The target is YjhB, an ADP-ribose pyrophosphatase of the NUDIX family from Jiangellaceae. The site considered here combines a β-strand and its surroundings with the helix and tail at the end of the chain.

Target sequence: MTVIASARALLLDDAGRLVLIKRTKPGRRPYWTTPGGRVEPSDASIESALHRELMEELGATATIVAQIHVVAPTAAHPTRQHVFLARLLTMDPALRCGPELTDGHAPERVPIDRLDEIDLRPAELAIVAKLVLGGL

The binder is a nanobody, with the starting sequence: QVQLQESGGGLVQPGGSLRLSCAASGFTSSLLLMYWVRQAPEKGLEWVSTISGDDGSTYYKDSVKGRFTVSRDNAKNTLYLQMNSLKPEDAAQYYCATIDHSPKPTKYRGQGTQVTVSS

Folding the sequences together gives this model.
């Protein structure tokens, strides 16, 4: 079985909030995801894939601090998600690109102590954020 | 039900070494992801290291990289943190933690063990 790699960021702004993507669809409750996506063959590294995804989804640049977590693949979701701590440098929504521009995907800054108030997916990342970043 | 118990803390001089242990019960084998976190007085919780259950990959906070080594002995259900070249800023209560995914992601953390670094 081929395991697909993806890169995700726990992306902090200068106020200690996570920059997440709120996802909305008609008739459904909203949910939130961390920015990131699949590593593509043209990416030079997992970190390069993360930089590309941050620009595509958020119009953002960031400093990648460290990899801090892995969401393990399963038979149902054969994706190994590499989770990085990152610090936001710039974000300009006008620079967003790719197919998600039109799909009700909007950046939202969420304080770490309010992660229990939202449906973050996968849910383990709310726990990871509190474990890794709660002391900020 | 996962239960975690840390041990191995103590008093050490700067430059010294300690090895912390985290004994787990209810611990499932190599798939359980484990953390070391620490808390100094009047400070928040600070991440130290992660070890992945699926392939054993390890990750470290920059300030401890090269000095600390996380490892796991699945036969003993025990997580270790080898701490070398200890500095005063490493003094803290150290906790091991894990996330159990069934039925939903749930955090487990032990009571901690104290590390004191003083000259």
């Amino acid at each position: 079985m081929t395991v697909i790699a993806s890169a995700r960021a726990l992306l902090l702004d200068d106020a200690g909030r996570l920059v997440l993507i709120k996802r909305t669809k008609p008739g459904r409750r909203p949910y939130w995801t961390t920015p990131g996506g699949r590593v593509e063959p043209s990416d030079a590294s997992i970190e390069s894939a993360l930089h590309r995804e941050l620009m595509e989804e958020l119009g953002a640049t960031a400093t990648i601090v460290a990899q801090i977590h892995v969401v393990a693949p399963t038979a149902a979701h054969p994706t190994r998600q590499h989770v990085f701590l990152a610090r936001l440098l710039t974000m300009d929504p006008a620079l967003r690109c790719g197919p998600e521009l039109t799909d009700g995907h909007a950046p939202e800054r969420v304080p770490i102590d309010r992660l229990d108030e939202i449906d973050l997916r996968p849910a383990e990342l709310a726990i990871v954020a509190k474990l890794v970043l709660g002391g900020l | 039900q996962v239960q975690l118990q840390e041990s191995g803390g103590g008093l050490v001089q700067p430059g010294g070494s300690l090895r912390l242990s985290c004994a787990a019960s209810g611990f499932t084998s190599s798939l359980l992801l484990m953390y070391w976190v620490r808390q100094a007085p009047e400070k928040g919780l600070e991440w130290v290291s992660t070890i992945s259950g699926d392939d054993g990959s390890t990750y470290y906070k920059d300030s401890v990289k090269g000095r600390f080594t996380v490892s796991r002995d699945n036969a003993k259900n025990t997580l270790y943190l080898q701490m070398n070249s200890l500095k005063p800023e490493d003094a803290a209560q150290y906790y091991c933690a894990t996330i159990d995914h069934s039925p939903k992601p749930t955090k487990y953390r032990g009571q901690g063990t104290q590390v004191t670094v003083s000259s």

Numbering runs sequentially along each chain and follows no antibody scheme. Every structure and every judgment about binding is computed, not measured.

In the starting model, the binder's CDR1 meets target His69 through Leu33 and Tyr35. In CDR2, Tyr59 lies along the same strand, while Asp54 and Asp55 pair with target Arg80. CDR3 faces the helix, from target Ala123 to Leu131. Each mutant is made from the best design so far, the incumbent, and compared with it.

## Position 54

Changing aspartate 54 to leucine in CDR2 gives a predicted loss. The aspartate rests against target Ala72 and forms a salt bridge with target Arg80. Leucine is similar in size but uncharged, so the missing charge pair is a likely cause, although the mutant cannot be placed reliably on the target. The starting design remains the incumbent.

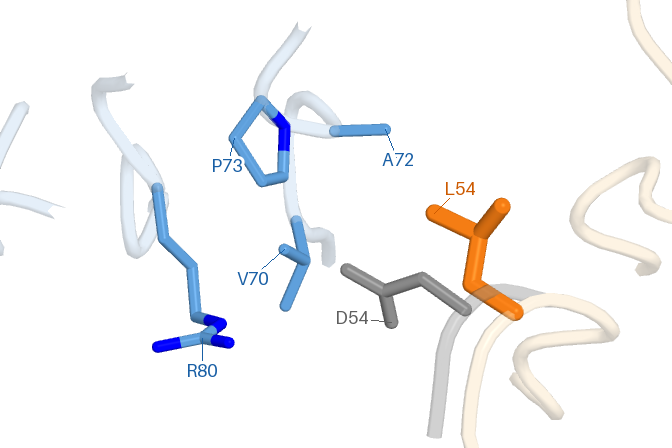
Aspartate 54 to leucine, with the old side chain gray, the new one orange, and target Val70, Ala72, Pro73 and Arg80 blue. Each close-up shows one of several predicted models, with close polar atoms joined by dashes; a bond that most other predictions lack is treated as absent in the text.

## Position 35

With tyrosine 35 to arginine in CDR1, the nanobody is far less likely to bind, by the model. Tyrosine hydrogen-bonds to target His69 and lies against target Leu131, serving polar and nonpolar neighbors at once. No dependable binding geometry emerges with arginine, whose charge probably suits this largely hydrophobic spot poorly. Tyrosine stays.

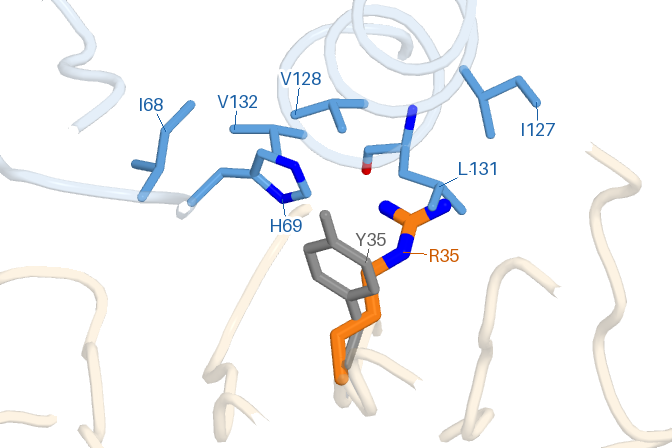
Tyrosine 35 to arginine, overlaid on the incumbent's pose near target His69, Leu131 and Val132.

## Position 33

Substituting leucine 33 to aspartate in CDR1 leaves predicted binding about the same. Leucine's contact with target His69 gives way to a negative charge near target Glu124, and binder Pro105 leaves target Ala123. Meanwhile, framework Val37 and Leu45 reach target Val132, and Gln39 reaches target Leu136. These effects may cancel, and the substitution is not kept.

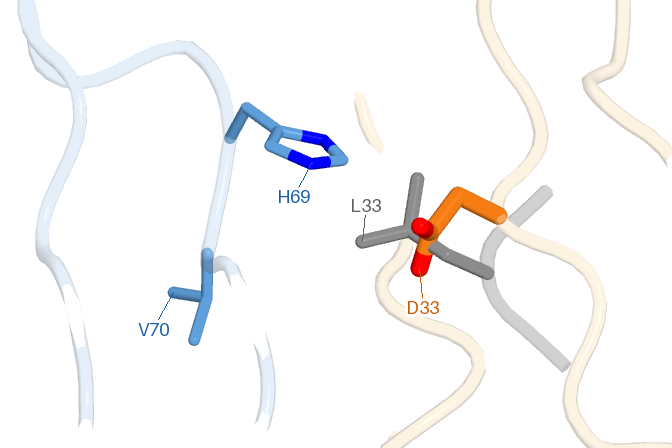
Leucine 33 to aspartate, beside target His69 and Val70.

## Positions 101 and 107

This CDR3 mutant combines histidine 101 to valine with lysine 107 to proline, and the modelled interaction is essentially unchanged. Valine touches target Glu124, as histidine does. Proline retains lysine's contact with target Ile127 but not with Leu131. Binder Leu45 and Pro105 pick up target Gly135 and Ile127, respectively, without evident benefit. Neither substitution is carried forward.

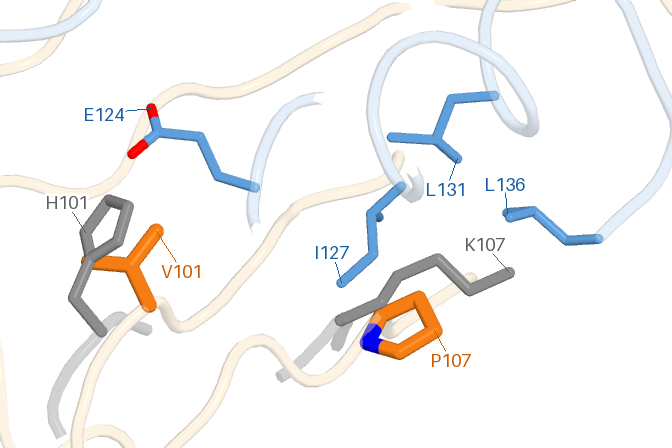
Histidine 101 to valine and lysine 107 to proline, with target Glu124, Ile127, Leu131 and Leu136.

## Positions 59 and 105

A mutant carrying tyrosine 59 to histidine and proline 105 to serine is expected to be a weaker binder. In the incumbent, Tyr59 hydrogen-bonds to target Gln67 and covers both it and Val70, while Pro105 in CDR3 meets target Ala123 and Glu124. The mutant's placement is uncertain. A smaller ring on the strand or a looser CDR3 could be responsible, and both substitutions are dropped.

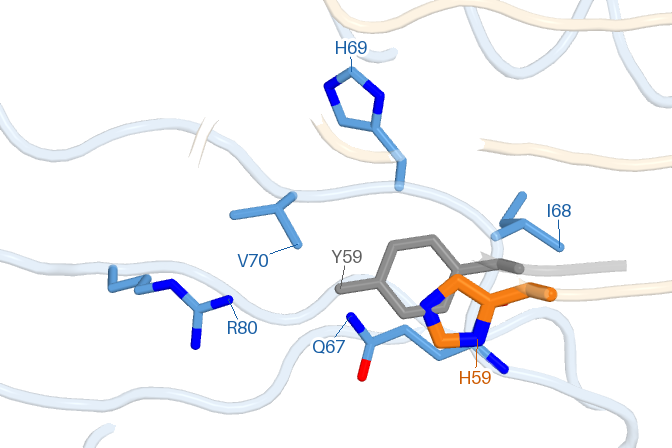
Tyrosine 59 to histidine, near target Gln67, Val70 and Arg80.

## Position 107

Changing lysine 107 to glycine produces a large predicted gain. Lysine lies against target Ile127 and Leu131, which glycine only grazes. Binder Tyr35 moves its contact from target Leu131 to Val132, framework Val37 joins it there, and Gln39 reaches target Leu136. Binder Tyr59 and Pro105 give up target Val70 and Ala123, respectively.

Removing the side chain plausibly lets the nanobody settle against the end of the helix. The added framework contacts cannot be the whole explanation, since the Asp33 mutant makes them too without benefit. The Gly107 design becomes the incumbent.

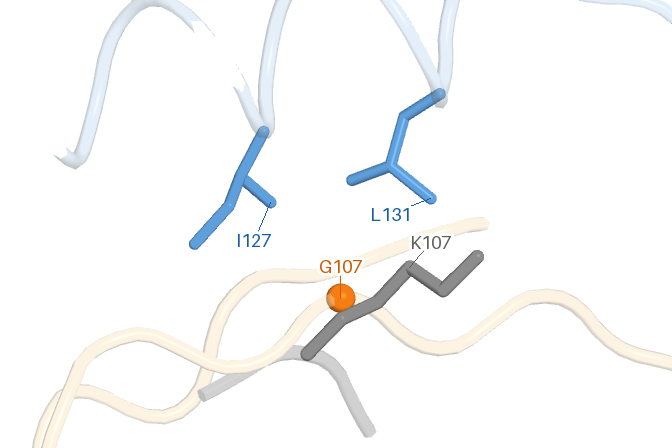
Lysine 107 to glycine, opposite target Ile127 and Leu131.

## Positions 105 and 107

When proline 105 to isoleucine is paired with glycine 107 to lysine, the modelled interaction gets much weaker. The incumbent's proline and glycine only skim the target helix, and the bulkier pair yields no trustworthy arrangement. Restoring lysine undoes the preceding substitution and is the natural suspect, but this mutant alone cannot clear isoleucine. The incumbent stands.

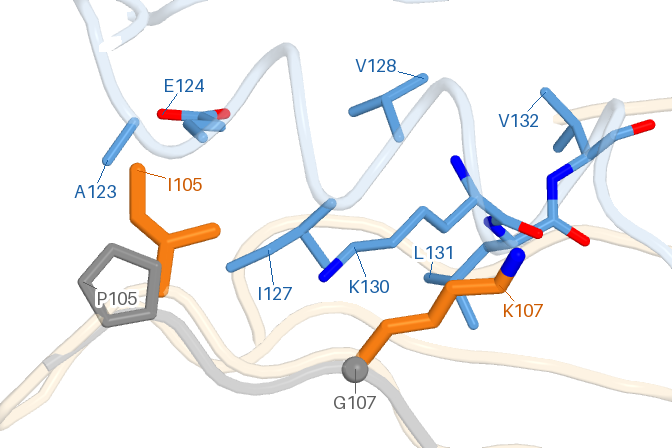
Proline 105 to isoleucine and glycine 107 to lysine, overlaid on the incumbent's pose near target Glu124, Ile127 and Leu131.

## Position 101

On its own, histidine 101 to valine makes no appreciable difference to predicted binding. Either side chain leans on target Glu124, while nearby binder Ile99 trades target Leu131 for Glu124. The histidine ring appears to supply little that a small nonpolar group cannot. Valine is not adopted.

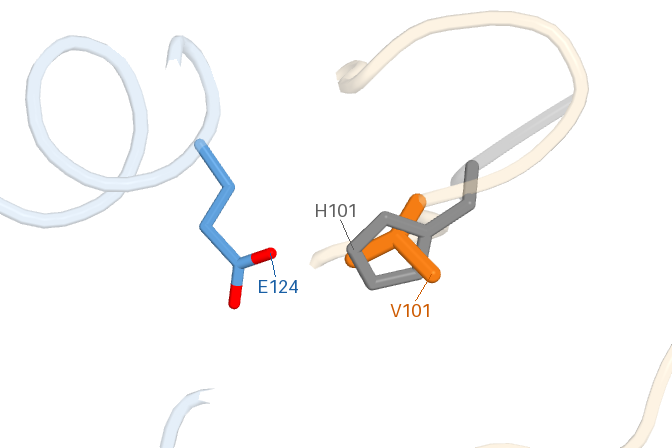
Histidine 101 to valine, next to target Glu124.

## Positions 55 and 59

Together, aspartate 55 to serine and tyrosine 59 to leucine cause a large predicted loss. Serine has no stable partner in place of the salt bridge to target Arg80, and binder Asp54 loses its bridge as well. Leucine touches target Gln67 and Ile68 but cannot make tyrosine's hydrogen bond, and binder Thr50 no longer nestles against Ile68. The polar attachment of CDR2 seems to loosen, though the blame cannot be divided. Neither substitution is kept.

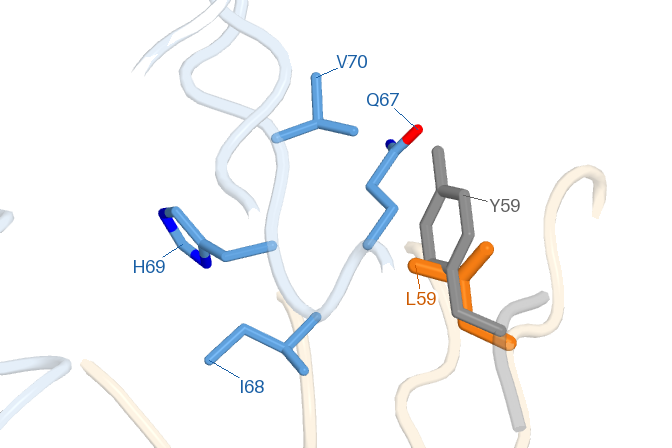
Tyrosine 59 to leucine, along target Gln67, Ile68, His69 and Val70.

## Position 105

With proline 105 to isoleucine alone, the nanobody is about as likely to bind, by the model. Isoleucine makes fuller contact with target Glu124 and Ile127 than proline does, yet gains nothing by it, so proline stays. Because isoleucine is tolerated, the earlier loss at positions 105 and 107 points to the returning lysine.

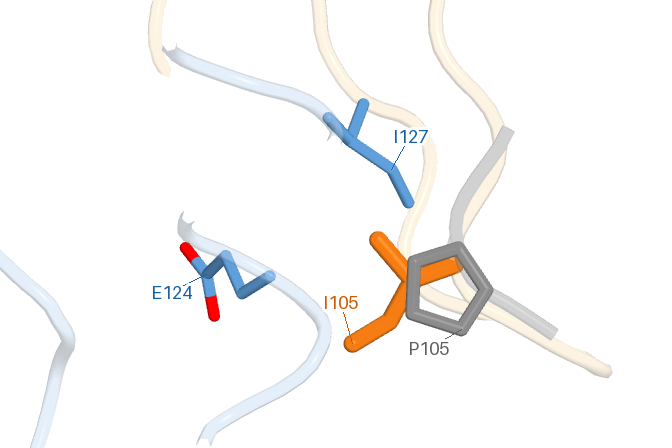
Proline 105 to isoleucine, beside target Glu124 and Ile127.

## Positions 54 and 59

The mutant with aspartate 54 to glutamine and tyrosine 59 to glutamine is expected to be a much weaker binder. Glutamine can form hydrogen bonds, but it has neither aspartate's charge for target Arg80 nor tyrosine's flat ring to lay over target Gln67. Either deficit may matter, and there is no reliable complex to inspect. Both substitutions are discarded.

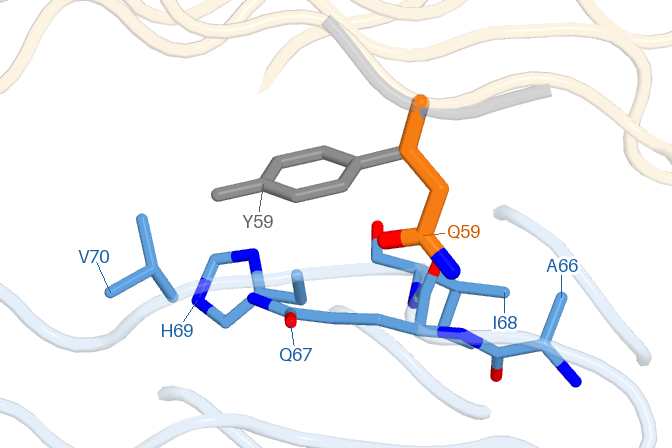
Tyrosine 59 to glutamine, overlaid on the incumbent's pose along target Ala66 through Val70.

## Position 107 again

Changing glycine 107 to aspartate weakens the modelled interaction. Aspartate presses on target Ile127, and binder Tyr35 regains target Leu131. However, framework Val37 and Leu45 lose target Val132, and Gln39 loses target Leu136. Since both positive and negative side chains fare worse than glycine, and proline brings no gain in its double mutant, space or backbone freedom probably matters more than charge. Glycine is retained.

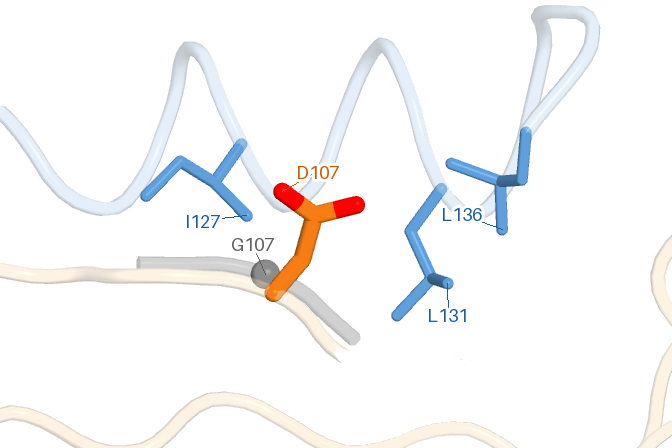
Glycine 107 to aspartate, with target Ile127, Leu131 and Leu136.

## Positions 33 and 101

Combining leucine 33 to asparagine with histidine 101 to lysine gives a predicted gain. Asparagine preserves leucine's contact with target His69 and adds hydrogen bonds to that residue and to the backbone of target Val70. Lysine turns a simple contact with target Glu124 into a salt bridge. Binder Ser52 and Tyr59 also close onto target Val70, and Pro105 onto target Ala123.

Both substitutions make chemical sense, and this comparison cannot apportion the credit. Both join Gly107 in the new incumbent.

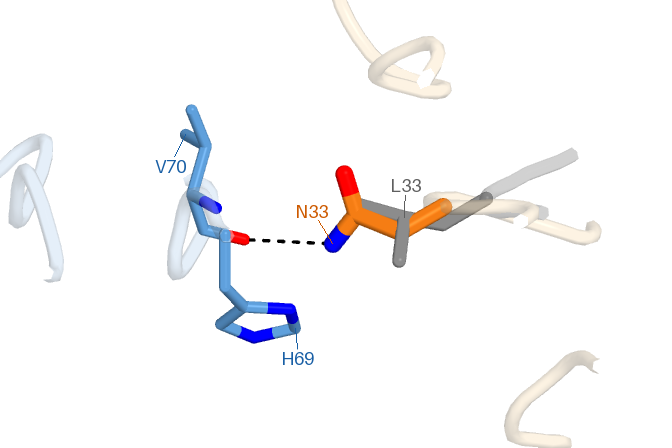
Leucine 33 to asparagine, facing target His69 and Val70.

## Position 55

Substituting aspartate 55 to threonine makes the nanobody far less likely to bind, by the model. Threonine is neutral and branched close to the backbone, and it cannot reproduce the salt bridge to target Arg80. The mutant finds no convincing placement. This single substitution suggests that Asp55 matters in its own right, even with Asp54 beside it, and the aspartate stays.

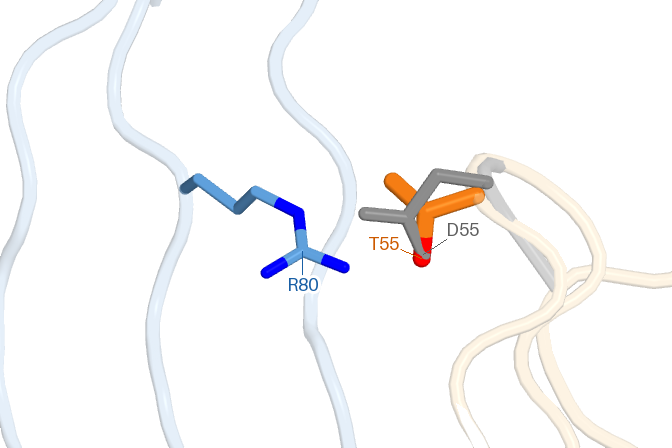
Aspartate 55 to threonine, overlaid on the incumbent's pose near target Arg80.

## Position 101 again

After lysine 101 to valine, predicted binding holds about level. The salt bridge to target Glu124 becomes a simple contact. Binder Ile99 shifts from target Val128 to Glu124, and Ala97 loses target Leu131. Valine has now matched both histidine and lysine, which suggests that the bridge is dispensable and that Asn33 supplies most of the gain it shares with Lys101. The incumbent keeps lysine.

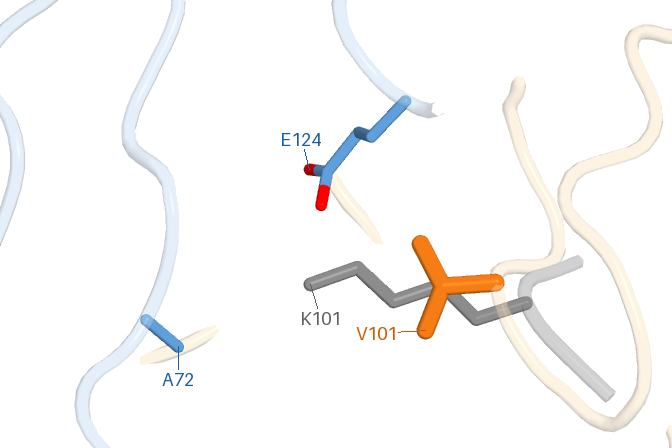
Lysine 101 to valine, with target Ala72 and Glu124.

## Positions 33 and 52

Pairing asparagine 33 to tyrosine with serine 52 to leucine brings a large predicted loss. Tyrosine touches target His69 and Val70 and still bonds to the Val70 backbone, but the hydrogen bond to His69 is gone. In CDR2, serine sits against target Val70, whereas leucine only brushes it and Gln67.

The whole binder shifts, separating Val37 and Leu45 from target Val132 and breaking the hydrogen bond from Thr50 to the backbone of target Ile68. Extra bulk at one or both positions probably spoils the fit, and neither substitution is retained.

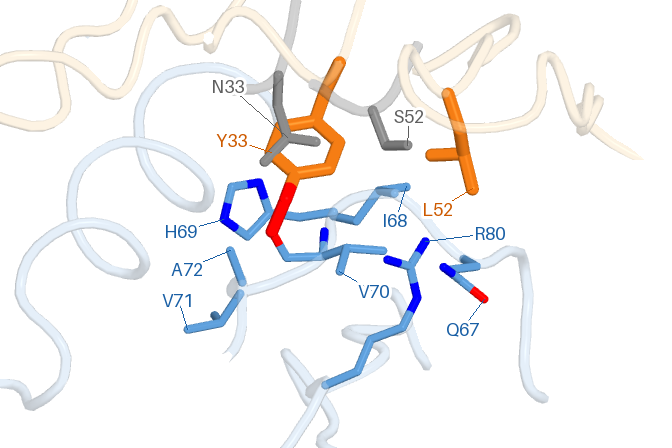
Asparagine 33 to tyrosine and serine 52 to leucine, beside target Gln67 through Ala72 and Arg80.

## Position 108

With tyrosine 108 to phenylalanine in CDR3, the modelled interaction stays much as it is. Either ring makes only glancing contact with target Leu131, so the hydroxyl group apparently has little role at the interface. The incumbent is unchanged.

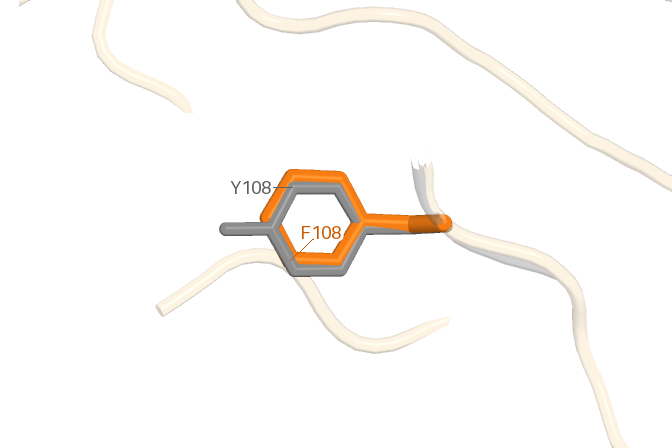
Tyrosine 108 to phenylalanine, with no target residue near enough to be drawn.

## Position 54 again

Changing aspartate 54 to arginine gives a mutant expected to be a weaker binder. The salt bridge to target Arg80 disappears, contact with target Ala72 becomes marginal, and binder Ser52 loses target Val70. Arginine, like leucine and glutamine before it, offers Arg80 no negative partner, which may explain why none of those mutants fares well. Aspartate is kept.

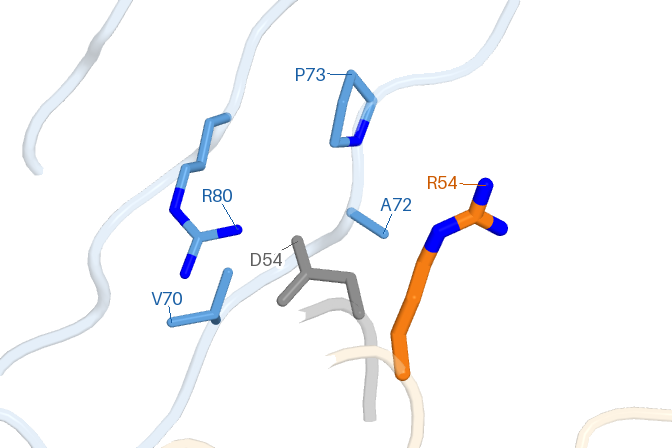
Aspartate 54 to arginine, near target Val70, Ala72, Pro73 and Arg80.

## The design and its interface

The best design overall carries leucine 33 to asparagine, histidine 101 to lysine and lysine 107 to glycine. It is expected to be a much stronger binder than the starting nanobody, and its interface is predicted with confidence.

Final sequence: QVQLQESGGGLVQPGGSLRLSCAASGFTSSLLNMYWVRQAPEKGLEWVSTISGDDGSTYYKDSVKGRFTVSRDNAKNTLYLQMNSLKPEDAAQYYCATIDKSPKPTGYRGQGTQVTVSS

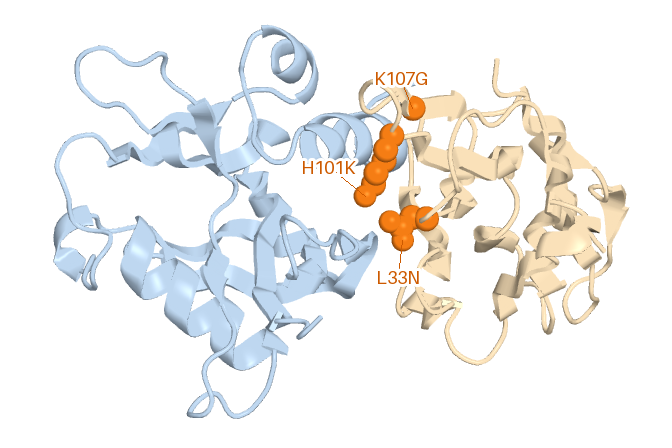
The whole final complex, with the target pale blue, the binder pale orange, and the side chains that differ from the start as orange spheres.

Along the target's strand, the predictions favor closely matched polar groups. Binder positions 54 and 55 do best as aspartates facing target Arg80. Position 33 suits a compact, neutral amide that can hydrogen-bond to target His69 and the Val70 backbone. Tyrosine is favored at 35 and probably at 59, although the evidence for 59 comes only from double mutants.

At the helix and tail, the predictions favor glycine at binder position 107. In the final model, binder Ile99 covers target Ile127, Val128 and Leu131, while framework Val37, Leu45 and Trp47 gather around target Val132, though none of these binder residues is varied here. Binder positions 101, 105 and 108 tolerate the single substitutions tried. The changes to avoid, by the model, are removing either CDR2 aspartate, placing arginine at 35, enlarging 33 and 52 together, and putting a side chain back at 107.